Interviewer: The target is the bacterial 3'(2'),5'-bisphosphate nucleotidase CysQ: MTSADIDFDALAAMLAETAQRAGQAIRKIYAGGLQVREKADASPVTDADEAAEKIILADLARVAPNVPVIAEEAVASGSVPATDDVFFLVDPLDGTKEFVRGTGEFTVNIALVHGDIPRFGLILAPALGELFLTIAEDRAVRAEVGTDTVKPLDSVSHEPLQTRDPAPGRLVALASRSHMNETTERFLETHGVTETFQAGSSLKFCRIAQGLADVYPRLGPTCEWDTAAGDAILRAAGGVVLTEDGTPLRYGKAEDGYRNPGFIAWGRQPVQE

The starting minibinder is: MDFLDSLSPEDRIVYRHKRRKYRRWARASNSENRLDDAMLLAYDIEEDGMQDAFERLFAEGMSADELYAEFFGDDD

Structure prediction before any mutation:
Amino acid sequence: MTSADIDFDALAAMLAETAQRAGQAIRKIYAGGLQVREKADASPVTDADEAAEKIILADLARVAPNVPVIAEEAVASGSVPATDDVFFLVDPLDGTKEFVRGTGEFTVNIALVHGDIPRFGLILAPALGELFLTIAEDRAVRAEVGTDTVKPLDSVSHEPLQTRDPAPGRLVALASRSHMNETTERFLETHGVTETFQAGSSLKFCRIAQGLADVYPRLGPTCEWDTAAGDAILRAAGGVVLTEDGTPLRYGKAEDGYRNPGFIAWGRQPVQE
Amino acid sequence: MDFLDSLSPEDRIVYRHKRRKYRRWARASNSENRLDDAMLLAYDIEEDGMQDAFERLFAEGMSADELYAEFFGDDD
């Protein structure tokens, strides 16, 4: 399979329903999500993560049996397929904190990578009923799918995603108040960040893709499955995800354990001098 | 340092879940970068002082192996 062979419409239609079924499994467990479960060996978070991953992996095996899948839990148990030009990256439940705290800002994440670039991305926030996905290399949409039933993608209206130009002198950043290094602090100061606020999990990429915020600096390590879906959606909406040295974040780094360096996600890359 | 005593019950559940996943990942990938492994865990649990604790210990000269043991414990 090459990027020229990717049927975005078929992937979007199928995986939108796959993600919603995974989200239903997560939400069933989430209904008791503010309760702390001690003494049991399996936490509700672990149960939700595993249930969602099982659903996604079963569907990917059926619809794309020749495409390797790098999924967080399967990789951790030793199922590490060989590096390939085309593969899926799956994070079945991002935002463990949001899940446990009951804020609803946890997500299901599915991406397809081709040639070290994420070409397709899907993010579902199952507790919020918000679905974000690429429908072409340069087009991404938001759909309100609700929380109760699985809805075919063509049965709901689609809102096009487009990043915004930041207002002069008013860069809005999605950033933690805790910084891990001087580089993050310098970034905020250098770029004149006037407002910070939080969104949970991979929704940070979606808020920039919607034109609601301007930049997300994440200047510490992550895993590729944490970022690939958001990166694909943001790129399709007009943004870019850059490493600290200014080059695009790349995918398929099996030799590094599928780890990312620090990155900055931009709605619009600043104009250079 | 016992990070569990400083965490709320909810944050303790998050910490144990992430610790288990990152420990399993480090084993499965035969990771040789213990500093990054400790950072992955510490930065996922930012709000309750884990990131600040990591940064302080690192600035005090704690080695990668010591940081790993601090955040993952002696399960190796």

Designer: Every structure and effect here comes from computed predictions, not measurements.

Interviewer: Does A28V+Y43F improve affinity?

Designer: No, predicted affinity is steady. In the binder's second helix, residue 28 trades target A76 for G78. In the third, phenylalanine settles against target G220 and P221, whereas tyrosine only grazed N181 and R218. The starting design remains the parent.

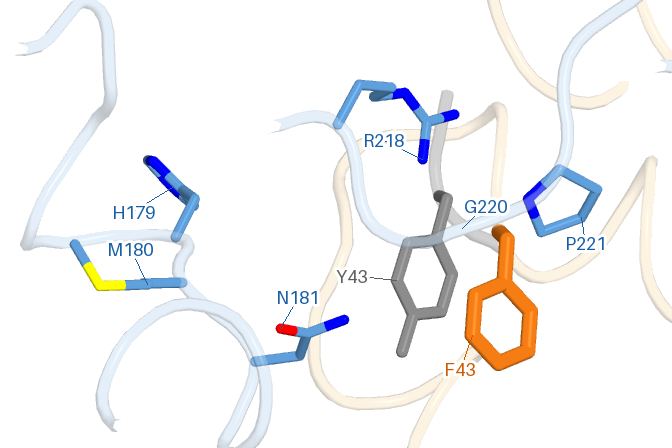
Y43F near target G220 and P221, with the old side chain gray, the new one orange and target residues blue. Dashes in these pictures mark polar contacts in a single prediction; the description keeps to bonds found in a majority of the models.

Interviewer: Does W25N+E46P gain or lose affinity?

Designer: It loses predicted affinity. The binder's tryptophan spans target V75, W225, G257 and Y258, while the small, polar asparagine reaches only W225. That lost packing may explain it, though the proline in the binder's loop could contribute.

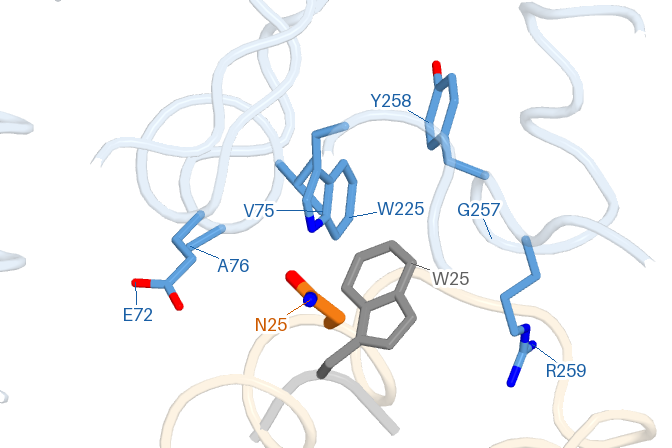
W25N with target V75, W225, G257 and Y258.

Interviewer: Characterise the outcome of Y43F alone.

Designer: Predicted binding is unchanged. The ring again meets target G220 and P221, and its backbone hydrogen-bonds to R218. The tyrosine hydroxyl seems dispensable.

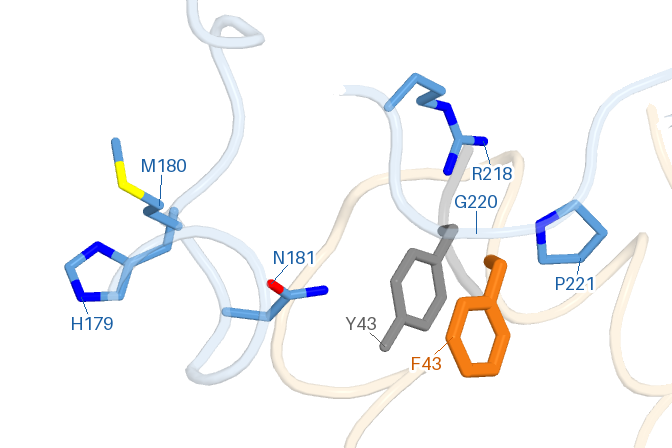
Y43F with target R218, G220 and P221.

Interviewer: Would you expect R20N to loosen the hold?

Designer: No, the modelled hold is about the same. This second-helix arginine only brushes target T46, and asparagine finds no lasting partner, so there seems little to lose.

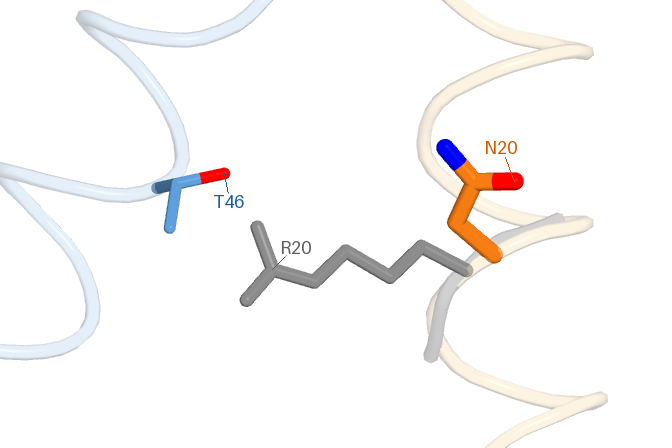
R20N beside target T46.

Interviewer: Before I order R20S, does it hurt binding?

Designer: No, it's predicted to be essentially neutral. Serine also stays clear of the target, again suggesting that this parent hardly relies on position 20.

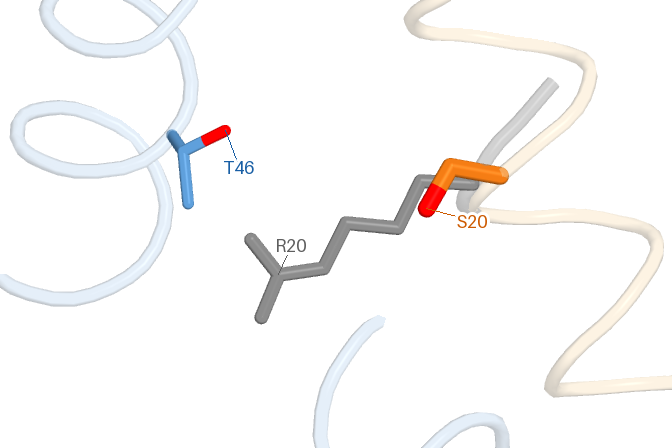
R20S beside target T46.

Interviewer: Does Q51S+D52T improve affinity?

Designer: No, computed affinity holds level. These fourth-helix positions had little contact before. Serine now hydrogen-bonds to target N181 and threonine skims H179 to N181, without a net benefit.

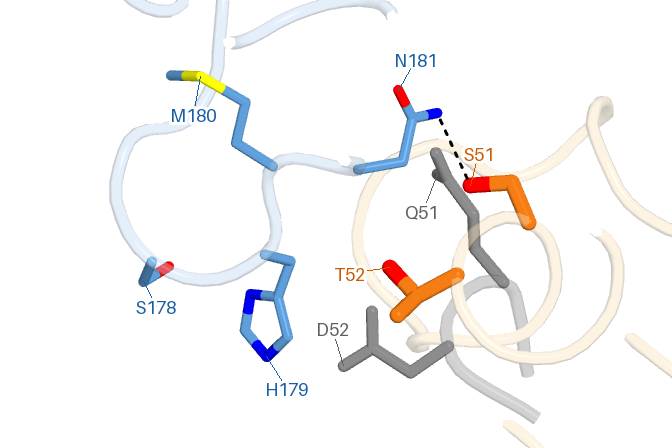
Q51S+D52T along target S178 to N181.

Interviewer: Is I13W+W25V a gain or a loss?

Designer: Neither; predicted affinity is conserved. Binder residue 13 goes from grazing target V100 to covering V36, S43, V45 and V100. Valine at 25 keeps target V75 and W225 and adds A76, but gives up G257 and Y258. Binder H17 also loses its hydrogen bond to target T46, so gains and losses may cancel.

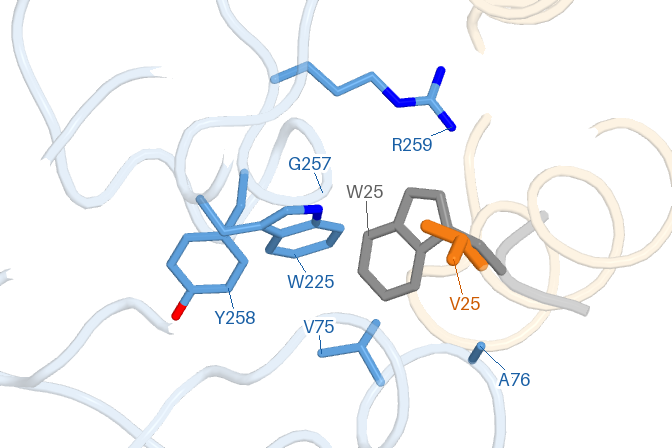
W25V with target V75, A76, W225 and Y258.

Interviewer: How would you characterise L40D?

Designer: Predicted binding is severely impaired. This third-helix leucine rests on target P221, T222 and C223. Aspartate leaves them for a salt bridge with R259, which apparently cannot replace the hydrophobic packing.

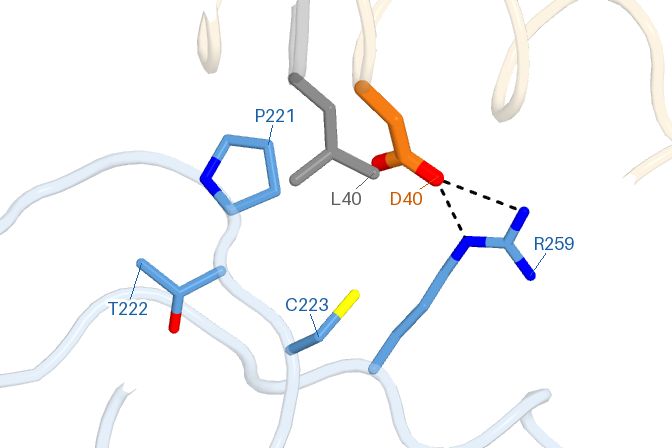
L40D with target P221, T222, C223 and R259.

Interviewer: Would Y43P+D44F loosen the hold?

Designer: Yes, the modelled hold is far looser. Neither original residue makes much contact, but the mutant has no reliable bound arrangement to inspect. Proline may disrupt the third helix, which carries binder L40, although I can't separate it from the phenylalanine.

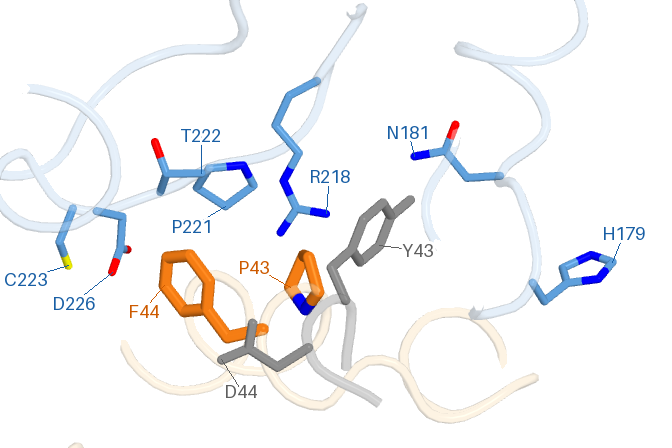
Y43P+D44F near target R218, P221 and D226.

Interviewer: Would I45Q+E55F hurt binding?

Designer: Yes, predicted binding suffers. Binder I45, in the third helix, only brushes target K97, and binder E55, in the fourth, only brushes N181. Neither replacement keeps a steady contact. Such marginal losses don't really explain the drop.

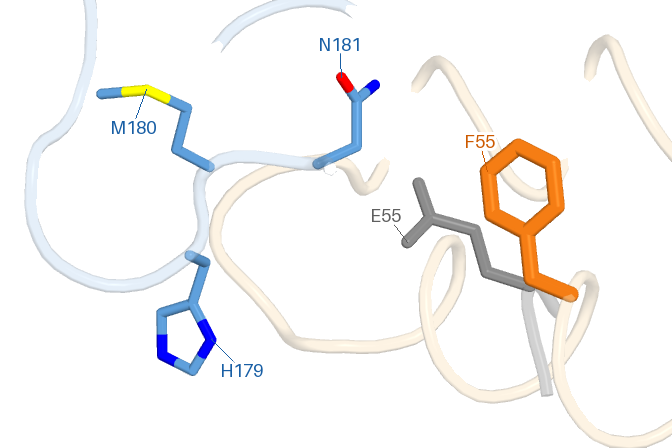
E55F near target H179, M180 and N181.

Interviewer: Does V14R improve affinity?

Designer: No, computed affinity drops. The second-helix valine nestles against target T96 and V100. Arginine keeps both and adds K97, but that probably brings positive charges together. Binder H17 also loses its packing against target T96.

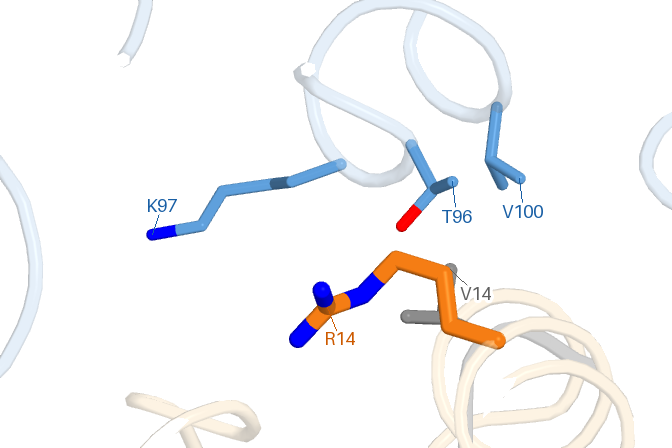
V14R with target T96, K97 and V100.

Interviewer: Does E47Q gain or lose affinity?

Designer: Neither, by prediction. This glutamate in the binder's loop forms salt bridges with target K97 and R101, while glutamine merely grazes K97. Those bridges seem expendable, perhaps because water competes for the charges.

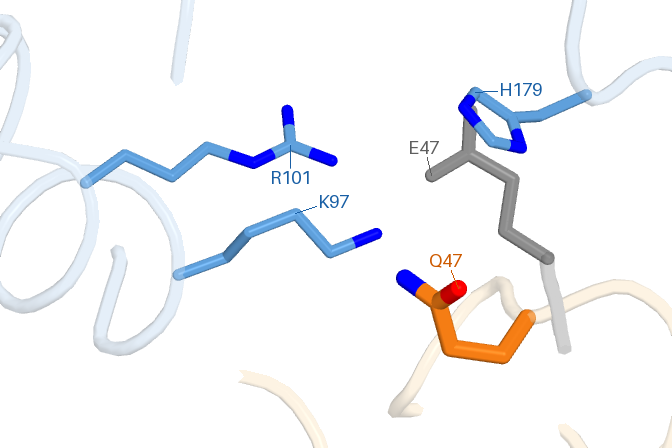
E47Q with target K97 and R101, the old binder overlaid on the new pose.

Interviewer: What is the outcome of E10A+D48P?

Designer: Predicted binding improves, and this mutant becomes the parent. Alanine in the second helix largely gives up glutamate's packing on target V100. Proline, early in the fourth helix, lies against target H179 and M180, where aspartate had no steady partner. Its rigid ring could both stabilise the helix start and supply packing, but neither swap appears alone, so the credit stays with the pair.

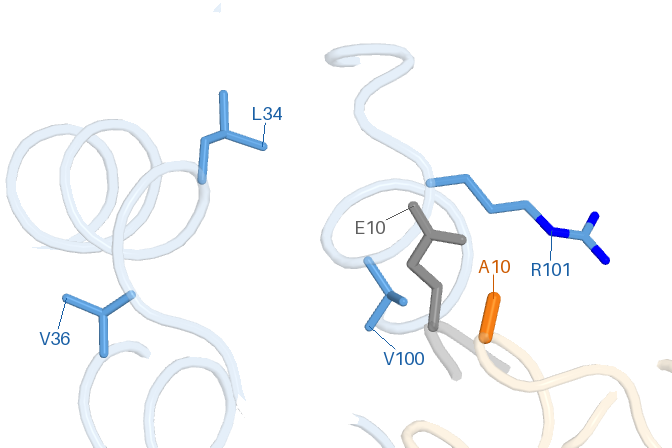
E10A with target V100 and R101.

Interviewer: Would R20E+A28V loosen the hold?

Designer: No, the modelled hold is unchanged. In this parent, binder R20 forms salt bridges with target E50 and E73, which glutamate forfeits. Valine at 28 sits more snugly on target G78 than alanine does. The parent stays.

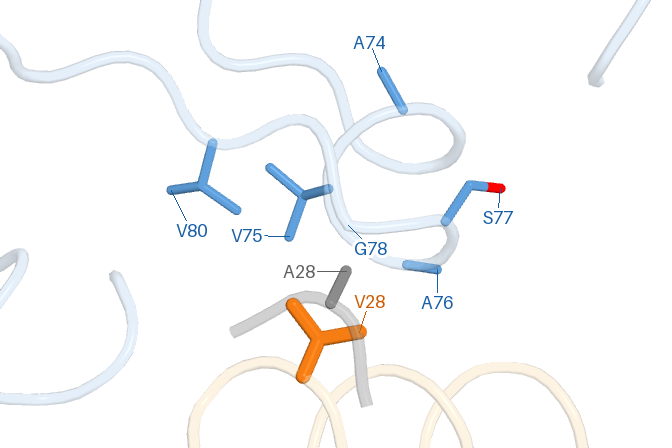
A28V with target A76, S77 and G78.

Interviewer: If I order W25M, does binding suffer?

Designer: No, it's predicted to help, giving a new parent. Tryptophan here lies on target W225, G257 and Y258. Methionine keeps W225 and exchanges the others for E72, V75 and A76. A flexible hydrophobic chain may fit between the target's helices better than a rigid ring. With the valine and asparagine mutants, that suggests greasy character matters more than sheer size, though both carried another swap.

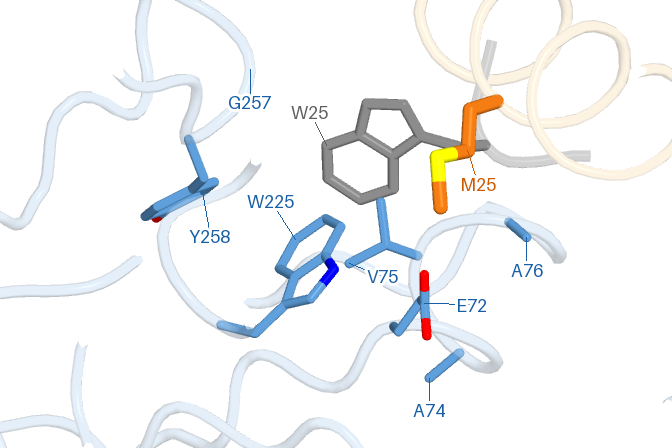
W25M with target E72, V75, A76 and W225.

Interviewer: Does D44Q improve affinity?

Designer: Yes, predicted affinity improves, and the swap is kept. The third-helix aspartate sits close to target D226, negative against negative. Glutamine is uncharged and hydrogen-bonds to D226, probably turning repulsion into attraction. Binder H17 also regains a hydrogen bond to target T46 that was lost with W25M.

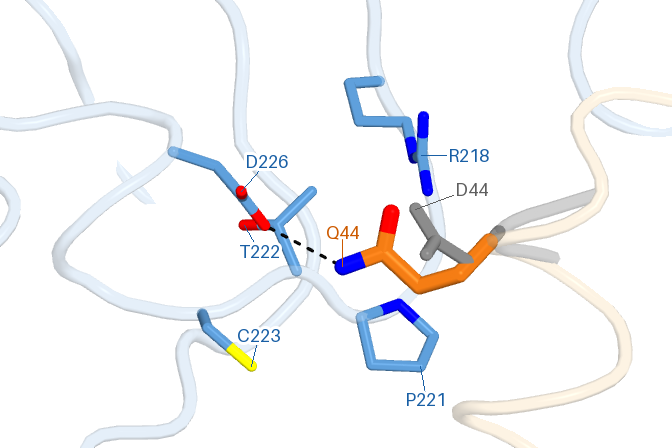
D44Q with target R218, C223 and D226.

Interviewer: Which design is best overall?

Designer: The one carrying E10A+W25M+D44Q+D48P, which is predicted to bind far better than the start: MDFLDSLSPADRIVYRHKRRKYRRMARASNSENRLDDAMLLAYQIEEPGMQDAFERLFAEGMSADELYAEFFGDDD

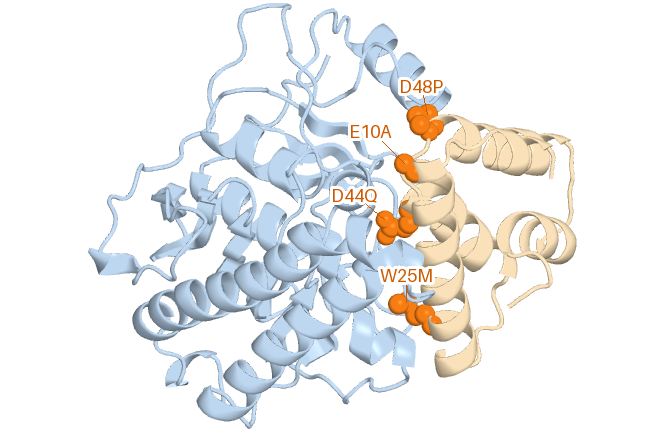
The final complex, with the target pale blue, the binder pale orange and the changed side chains as orange spheres.

Interviewer: What does this target want from a binder?

Designer: The predictions favor hydrophobic anchors with well-matched polar groups around them. On the binder's second helix, that means a compact, uncharged residue such as V14 against target T96 and V100, and a flexible hydrophobic one such as M25 against V75, A76 and W225. Between those anchors, binder H17 hydrogen-bonds to target T46 and D49, and binder K21 pairs with D49, E72 and E73, though no swap tests either.

On the third helix, the predictions favor L40 against target P221 to C223, an aromatic ring at 43 over G220 and P221, and a neutral hydrogen-bond donor at 44 facing D226. Binder P48, kept together with A10, adds packing along target H179 to N181. Binder positions 20, 28, 47, 51 and 52 look tolerant of the swaps tried.

Avoid an acid at binder position 40 or 44, and arginine at 14 beside target K97. On weaker evidence from paired swaps, also avoid a small polar residue at 25 and proline at 43.